Substitutions in an antibody Fv modelled against ribose-5-phosphate isomerase

The starting design was an antibody Fv seated against a helical surface of ribose-5-phosphate isomerase from Clostridium kluyveri. Every structure and binding outcome described here was predicted by computation, and none was measured.

Target sequence, possibly a single domain of the protein: MKRYFTDKEKVYCKIIDILCEYKGLHKQDLLQILKDRSCKHLYFLLIKKYKCCDLELIQKDFPLLNKNNIKNNIKKAEEKLLLNKHIREMYFEAEEILNKAK

Starting design: VH: QVQLVESGPALVKPTQTLTLTCSFSGFSVSTSVMTVSWIRQPPGKALEWLALIGIFGDKFYSSSLKTRLTISKDTSKSQVVLTMTNMDPVDTATYYCARIRLSSKNGDYAIDLWGRGTLVTVSS VL: QPVLTQPPSASGTPGQRVTISCSGSSSNIGSLDVSWYQQVPGTAPKLLIYGDNRRGSGVPDRFSGSKSATSASLAISGLQSEDEADYYCAALDSSRSGSEVFGGGTKLTVL

Folding the sequences together gives this model.
């Protein structure tokens, strides 16, 4: 089945690729992204940064997340960006990778 | 050169709303990982943190003052605005805006640039 | 009421070493970075130390910071008259939704 990706969907796929590469995950094991706290925070920061917060887009990979879950996880991730050195390092490294892909 | 400048009224009456503006210049906002904070200092007293707005527009407030504070960012004007309602004489202080740099190197957090401050006196 | 505790004053003579303590809790100093700011009277604060022990830009190496458990210390060696100022420690506090907390300040007098 062929499918057009929007620019947003292309960026989202790159976000997933970065996270999977970070943890040595195959794409079929995407649920592991939400089990690792650092990876989970990074996911929500990146979808916020690159405006990939559409429920339909997110639920394709994480069908149990709803609007409130996403909002609350983004808010928590933003707090962790402020409070956690490791999250800051991971986020800015990922941002650099994503900005080069343009 | 990078600069932060606070602007607003020098005198406010009790119960009025204070609006302060932090203007910043001398750097490109598009490449900056800039977080802006407001801090006040009553005459002869210690520094007190008020609010912070992060790079995503995420907002954090002092728990004791949360109901009176609103922080926002006007990206078109390179400004951050703080609003504080129901001013009282105990709120007389020098108000500072400050840049927080979040470094990609080592993940450091620092308030590395302070404005000159603006004195706000609350009096009848 | 400042969240971090500092002595209200400290003093020394030129050439001496002076330390200023800063006491906090597990939710701030115990788990998050400490920074130190110098404020010459009538001026805005200036960054001295960040990341517990890293000097800010242009800060002489006679200023040093350290941390142990929930306490931090600023040391000033080779004390000079220009070091006469107020000194504030600061840290983020995870129990306060990411607010920054400051010490009450220490007035350093150079005799």
């Amino acid at each position: 089945m062929k499918r057009y990706f929007t620019d947003k969907e292309k960026v989202y796929c790159k976000i997933i690729d970065i996270l999977c590469e970070y943890k040595g995950l195959h794409k079929q094991d995407l649920l592991q992204i939400l089990k690792d706290r650092s990876c989970k925070h990074l996911y929500f920061l990146l979808i916020k940064k690159y405006k990939c917060c559409d429920l339909e887009l997110i639920q394709k990979d994480f069908p149990l997340l709803n609007k409130n879950n996403i909002k609350n996880n983004i808010k928590k991730a933003e707090e962790k960006l402020l409070l956690n050195k490791h999250i800051r390092e991971m986020y800015f490294e990922a941002e650099e990778i994503l900005n080069k892909a343009k | 050169q990078v600069q932060l400048v606070e602007s607003g009224p020098a005198l406010v009456k009790p119960t009025q709303t204070l609006t302060l503006t932090c203007s910043f210049s001398g750097f490109s906002v598009s490449t900056s990982v800039m977080t802006v904070s407001w801090i006040r200092q009553p005459p002869g007293k210690a520094l007190e943190w008020l609010a912070l707005i992060g790079i995503f527009g995420d907002k954090f407030y002092s728990s004791s003052l949360k109901t009176r504070l609103t922080i926002s960012k006007d990206t078109s004007k390179s400004q951050v605005v703080l609003t504080m309602t129901n001013m009282d004489p105990v709120d007389t202080a020098t108000y500072y805006c400050a840049r927080i740099r979040l470094s990609s190197k080592n993940g450091d957090y620092a308030i590395d640039l302070w404005g000159r401050g603006t004195l706000v006196t609350v009096s009848s | 009421q400042p969240v971090l505790t500092q002595p209200p004053s400290a003093s020394g003579t030129p050439g001496q070493r002076v330390t200023i303590s800063c006491s906090g809790s597990s939710s701030n100093i115990g788990s998050l970075d400490v920074s130190w700011y110098q404020q010459v009277p009538g001026t805005a604060p200036k960054l001295l130390i960040y990341g517990d022990n890293r000097r800010g830009s242009g800060v002489p190496d006679r200023f040093s910071g350290s941390k142990s458990a929930t306490s931090a210390s600023l040391a000033i060696s080779g004390l000079q008259s220009e070091d006469e100022a107020d000194y504030y420690c600061a840290a983020l506090d995870s129990s306060r939704s990411g607010s920054e907390v400051f010490g009450g300040g220490t007035k350093l007098t150079v005799l």

Heavy- and light-chain residues carry the prefixes H: and L:, and unprefixed residues belong to the target. Numbering is sequential along each chain.

In the starting model, CDR-H2 placed H:F56 among L45, K48, K49, E78, L81 and Y91. H:I55 lay against L81 and F92, H:F60 against E79 and L82, and H:D58 beside the like-charged E78. CDR-H3 covered R88, F92 and L82, while L:L32 and L:L92 met L83. Both H:D108 and L:D33 formed salt bridges with K85. Each trial altered the parent sequence, meaning the best design up to that point, and was compared with it.

Trial 1. When H:N106R was introduced, the predicted verdict for binding was no change. This CDR-H3 position only grazed K85 and E89, whether it held asparagine or arginine. An arginine can pair with glutamate, but no such pair formed here, and the substitution was not kept.

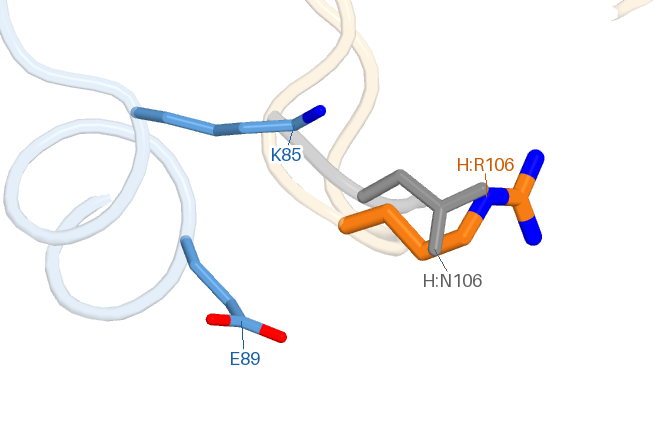
H:N106R near target K85 and E89, with the old side chain in gray, the new one in orange and target residues in blue. Only one of the repeated predictions is pictured each time, with dashes for its possible hydrogen bonds; the description keeps to bonds found in a majority of the models.

Trial 2. H:F56K came out a heavy loser for predicted binding. The phenylalanine had rested against L45, L81, Y91 and the side chains of K48, K49 and E78; with lysine, the complex could not be modelled reliably. The substitution probably failed because it both removed a broad nonpolar ring and brought positive charge toward K48 and K49.

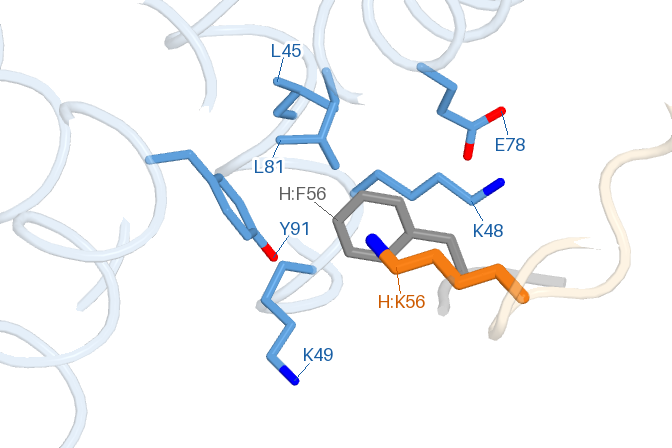
H:F56K with target L45, K48, K49, E78, L81 and Y91.

Trial 3. With H:I55N/L:G98R, the binder was expected to hold the target far less avidly. H:I55 had contacted L81 and F92, whereas L:G98, in CDR-L3, had only skirted E79, L82 and L83. No trustworthy pose emerged for the variant. Either a polar amide against nonpolar neighbours or a bulky arginine in place of glycine could have been responsible.

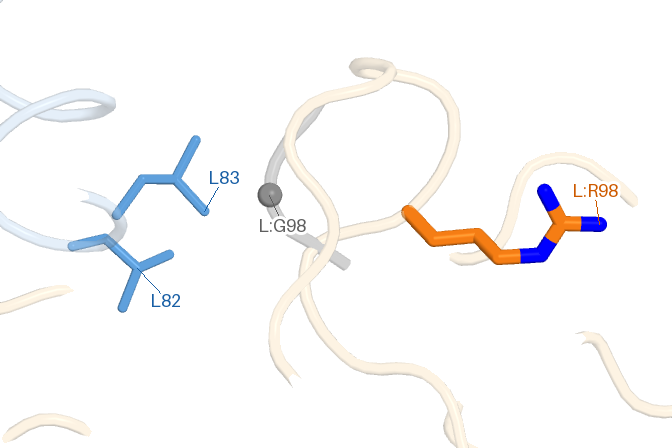
L:G98R near target L82 and L83, with the variant laid onto the earlier design's pose.

Trial 4. L:D33V made the binder far inferior to the parent sequence in predicted binding. The CDR-L1 aspartate had formed a salt bridge with K85, and the valine variant could not be placed on the target with confidence. Valine offers a lysine neither charge nor a side-chain hydrogen bond, which plausibly explained the loss.

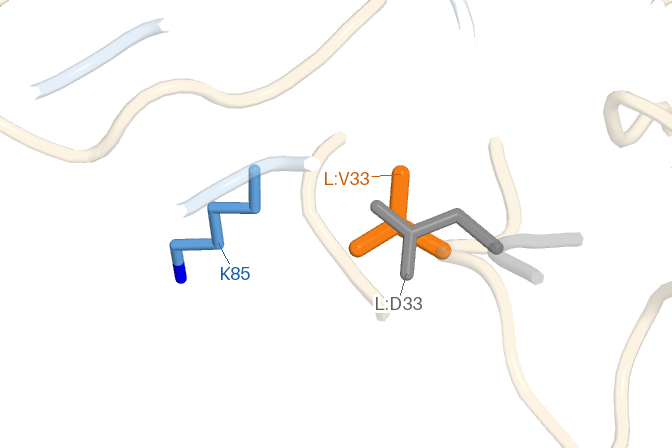
L:D33V and target K85.

Trial 5. On substitution of L:G98A, computed binding improved over the parent sequence. Where glycine had made only glancing contact, alanine nestled against E79 and L83 and formed a backbone hydrogen bond to E79. Nearby, L:S94 also came against L83. The added methyl group probably filled a small space and may have steadied the loop. This variant became the parent sequence.

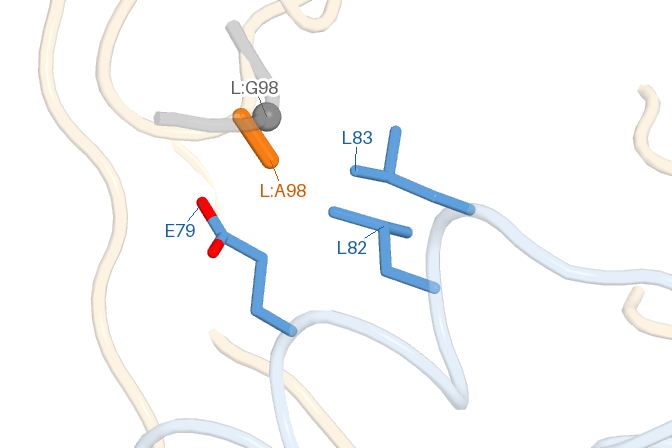
L:G98A with target E79, L82 and L83.

Trial 6. The L:D33N variant was predicted to engage the target less strongly than the parent sequence did. Asparagine lost the salt bridge to K85 and found no lasting partner, and a new contact between H:L102 and L82 did not compensate. Because asparagine closely resembles aspartate in shape, this result and that for valine together pointed to the negative charge as the useful feature.

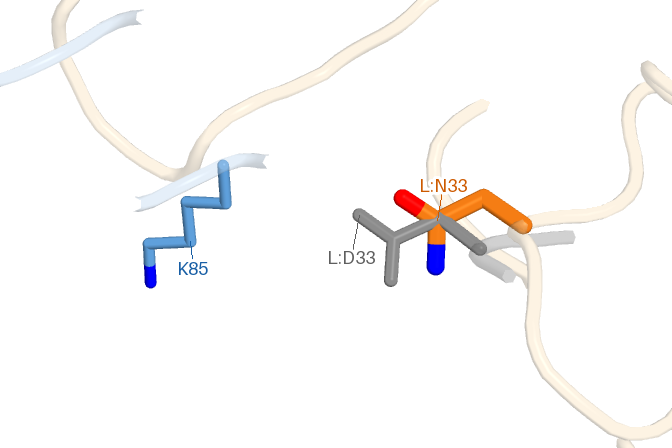
L:D33N and target K85.

Trial 7. Once H:G107E/L:A98K was introduced, the computed verdict was impaired binding. In CDR-H3, the glutamate preserved the backbone hydrogen bond to R88 but lay against the similarly charged E89. The lysine gave up the alanine's hold on E79 and L83. The L:D33 salt bridge to K85 and the L:S94 contact with L83 also disappeared. The light chain's grip thus seemed to loosen, although neither substitution could be blamed individually.

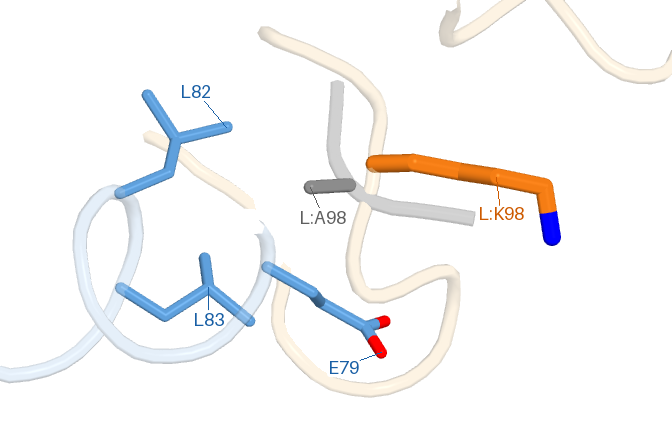
L:A98K with target E79, L82 and L83.

Trial 8. H:F56G/H:F60W counted as a loser for predicted binding. Glycine made backbone hydrogen bonds to K48 and E78 but surrendered the ring's packing, and H:I55 lost touch with L81. Tryptophan retained the contacts of H:F60 with E79 and L82 and added E78. The vacated space around L45, L81 and Y91 was the likelier cause, in keeping with trial 2, though the tryptophan was never tested alone.

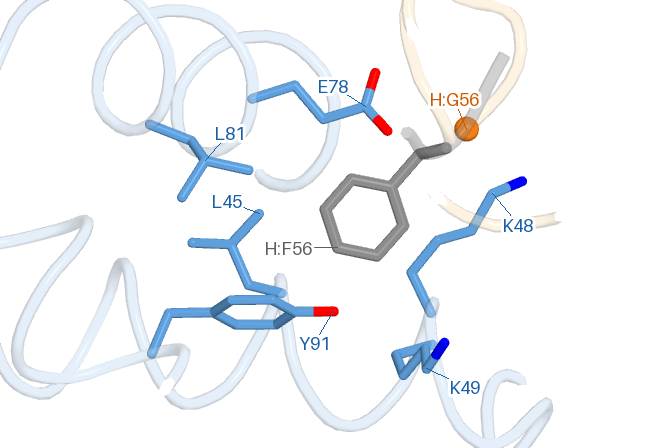
H:F56G with target L45, K48, K49, E78, L81 and Y91.

Trial 9. With H:L102G, the model suggested that the binder would bind less avidly. This CDR-H3 leucine had leaned on R88 and F92, and glycine made no persistent contact with the target. Leucine suits both an aromatic ring and the aliphatic stem of an arginine, so its removal probably cost useful packing and may also have made the loop more flexible.

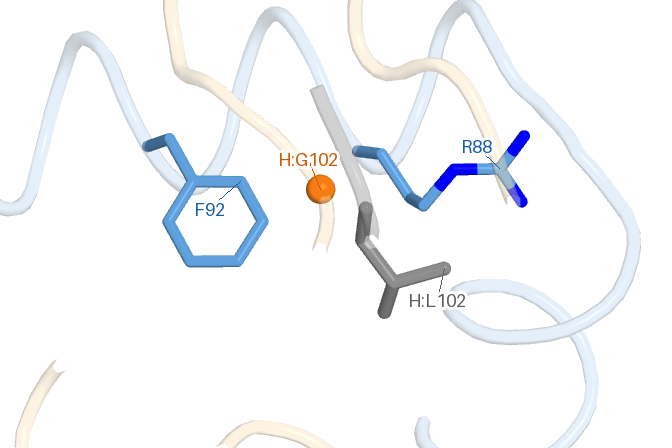
H:L102G with target R88 and F92.

Trial 10. H:S104D left the binder on par with the parent sequence in predicted binding. The serine had touched F92; aspartate had no stable target contact, and the neighbouring H:S103 met F92 instead. This part of CDR-H3 appeared able to exchange one small contact for another. The serine was retained.

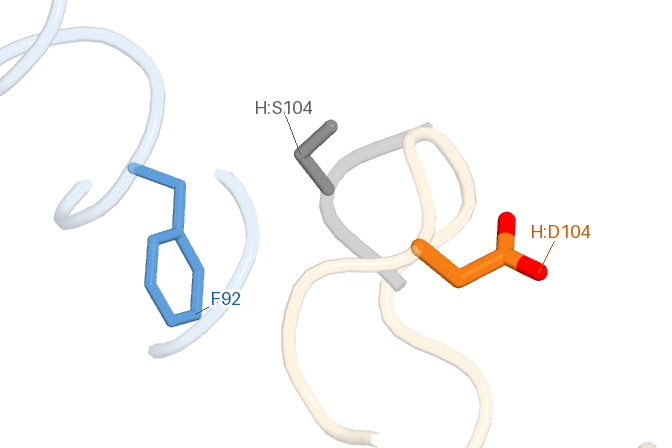
H:S104D and target F92.

Trial 11. With H:G107F/L:D93Q, computed binding held steady. The phenylalanine kept the backbone hydrogen bond to R88 and spread over R88, E89 and F92, while position L:93 merely brushed L83 before and after. The contacts did not explain why the extra packing brought no gain, and opposing effects of the two substitutions could not be excluded. Neither was kept.

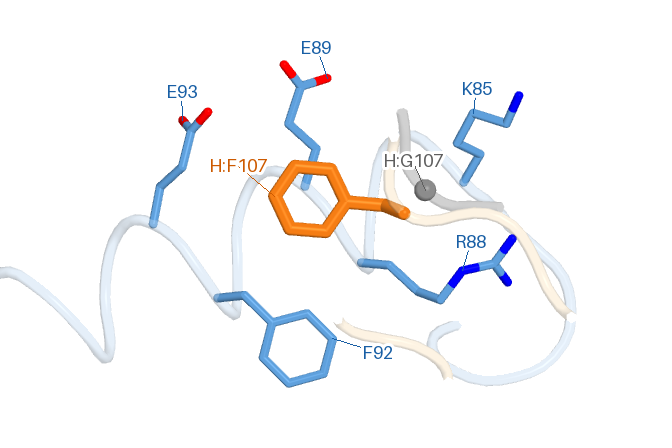
H:G107F with target K85, R88, E89, F92 and E93.

Trial 12. The L:S97R variant was modelled as engaging the target about as strongly as the parent sequence did. Like the serine, the arginine stayed at the fringe of E79 and formed no salt bridge. L:A98 lost its hydrogen bond and packing with E79 at no evident net cost, hinting that its contact with L83 might matter more. The parent sequence stood.

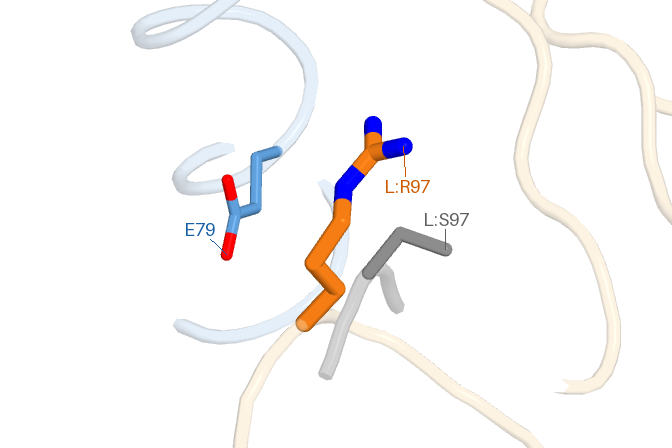
L:S97R and target E79.

Trial 13. When L:R96N was introduced, the prediction was again for unchanged binding. Both side chains were only marginally in touch with E79. The arginine's charge had apparently contributed little at this edge of CDR-L3, and the substitution was not carried forward.

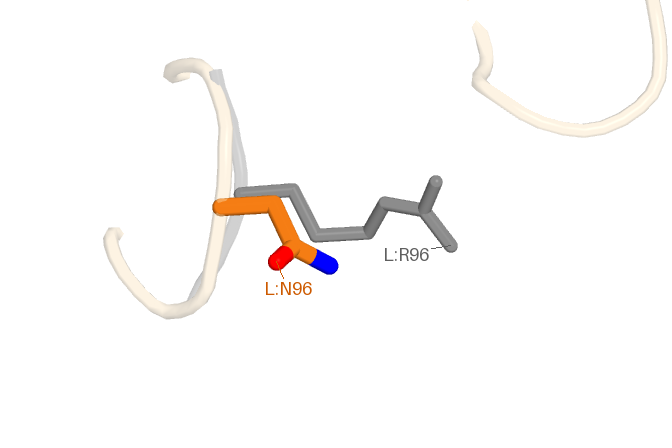
L:R96N, with no target residue close enough to be drawn.

Trial 14. H:S104M proved neutral for predicted binding and was set aside. Methionine found no regular partner on the target, and H:S103 took over the F92 contact, just as in trial 10. The similar results for an acidic and a nonpolar replacement suggested that little depended on this side chain.

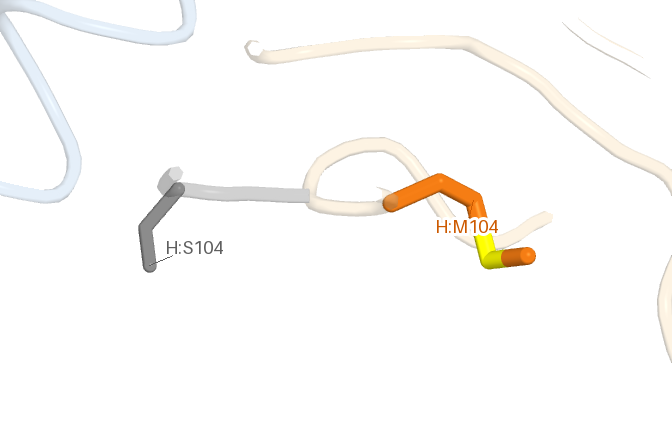
H:S104M, with the old binder laid onto the new pose and no target residue close enough to be drawn.

Trial 15. With H:Y109M/L:A98R, the binder was expected to bind far less avidly. Methionine still met L82, as the CDR-H3 tyrosine had, and H:V33 picked up contact with F92. Arginine formed a salt bridge with E79 but lost the alanine's backbone hydrogen bond and its contact with L83. All variants with a long basic residue at L:98 had fared poorly, suggesting limited room there. Each carried a second substitution, however, and here the missing tyrosine ring could also have mattered.

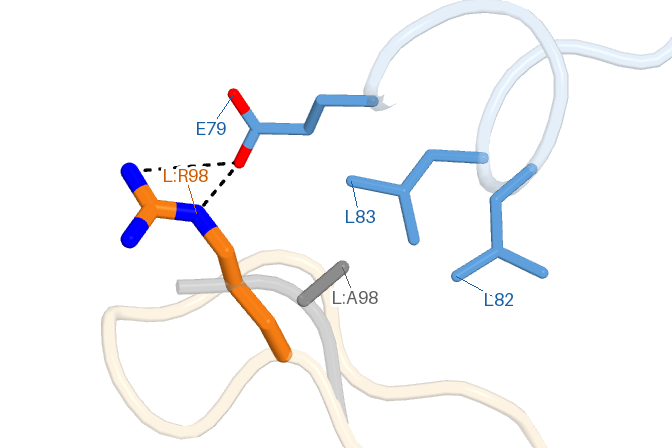
L:A98R with target E79, L82 and L83.

Trial 16. H:G107L made the binder superior to the parent sequence in predicted binding. Leucine preserved the backbone hydrogen bond to R88 and settled against K85, R88 and E89, although H:S104 drew away from F92. It probably covered the aliphatic portions of these charged residues without the charge of glutamate or the rigid bulk of phenylalanine, though both of those had been tested only in pairs. This variant became the parent sequence.

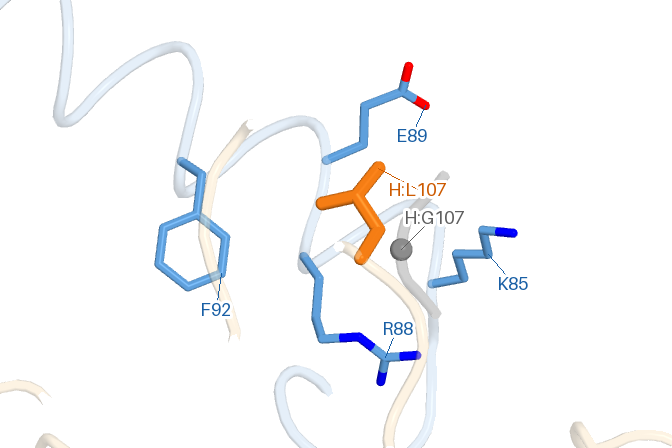
H:G107L with target K85, R88, E89 and F92.

Trial 17. With H:G57D/H:D58G, computed binding improved over the parent sequence. Position H:57, previously without a steady contact, formed a salt bridge with K48. Glycine at H:58 removed the negative charge beside E78 and hydrogen-bonded to that residue through its backbone, as H:I55 and H:F56 now did too. The H:K59 backbone bonded to K75. Packing was lost between H:L52 and L82, H:I55 and F92, and H:F56 and K49. Moving the acid along CDR-H2 apparently traded repulsion for attraction, but the share of each substitution was unresolved. Both were kept.

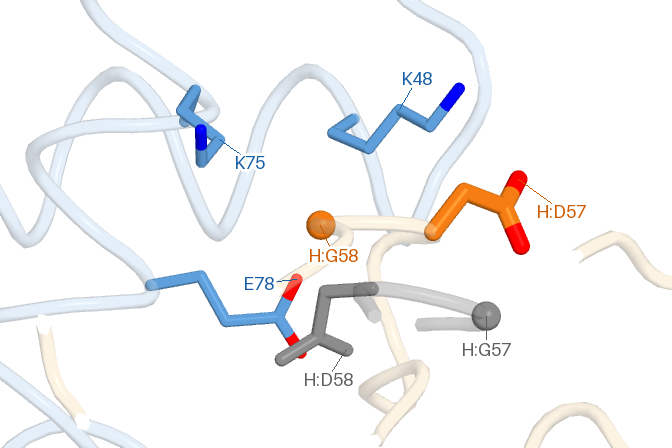
H:G57D/H:D58G with target K48, K75 and E78.

The best design overall combined L:G98A, H:G107L and H:G57D/H:D58G. It was predicted to bind far better than the starting design, and its interface was modelled with confidence.

Final design: VH: QVQLVESGPALVKPTQTLTLTCSFSGFSVSTSVMTVSWIRQPPGKALEWLALIGIFDGKFYSSSLKTRLTISKDTSKSQVVLTMTNMDPVDTATYYCARIRLSSKNLDYAIDLWGRGTLVTVSS VL: QPVLTQPPSASGTPGQRVTISCSGSSSNIGSLDVSWYQQVPGTAPKLLIYGDNRRGSGVPDRFSGSKSATSASLAISGLQSEDEADYYCAALDSSRSASEVFGGGTKLTVL

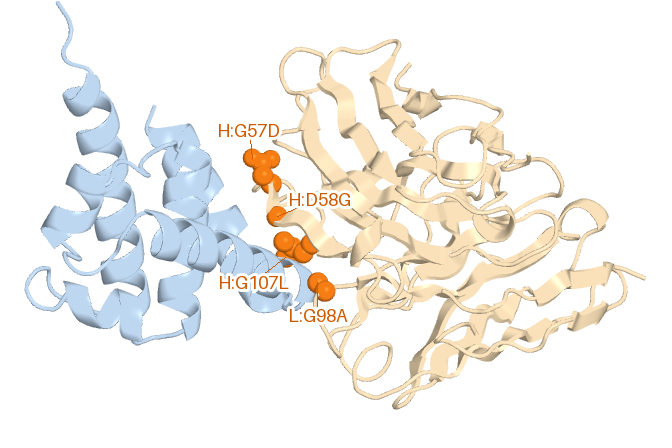
The whole final complex, with the target in pale blue, the binder in pale orange and the side chains that differ from the start as orange spheres.

Against this target, the predictions favored nonpolar side chains at the core of the interface: an aromatic ring at H:56 against L45, L81 and Y91, and leucines at H:102 and H:107 around R88 and F92. H:F60, H:Y109, L:L32 and L:L92 completed the cover of L82 and L83, although none was varied alone. At L:98, the small alanine was preferred to glycine.

Charge was favored where it had a definite partner. An acid at H:57 facing K48, together with glycine at H:58, let the CDR-H2 backbone bond to E78. Near K85, the predictions preferred aspartate at L:33 to valine or asparagine, although in the final model only H:D108 bridged that lysine, with the like-charged L:R54 close by. Positions H:104, H:106, L:96 and L:97 tolerated the replacements tried.

The predictions argued against removing the ring at H:56, shortening H:L102 to glycine or neutralizing L:D33. Less certainly, since the evidence came from paired substitutions, they also disfavored an acid next to E78 or E89, a polar residue at H:55 and a long basic side chain at L:98.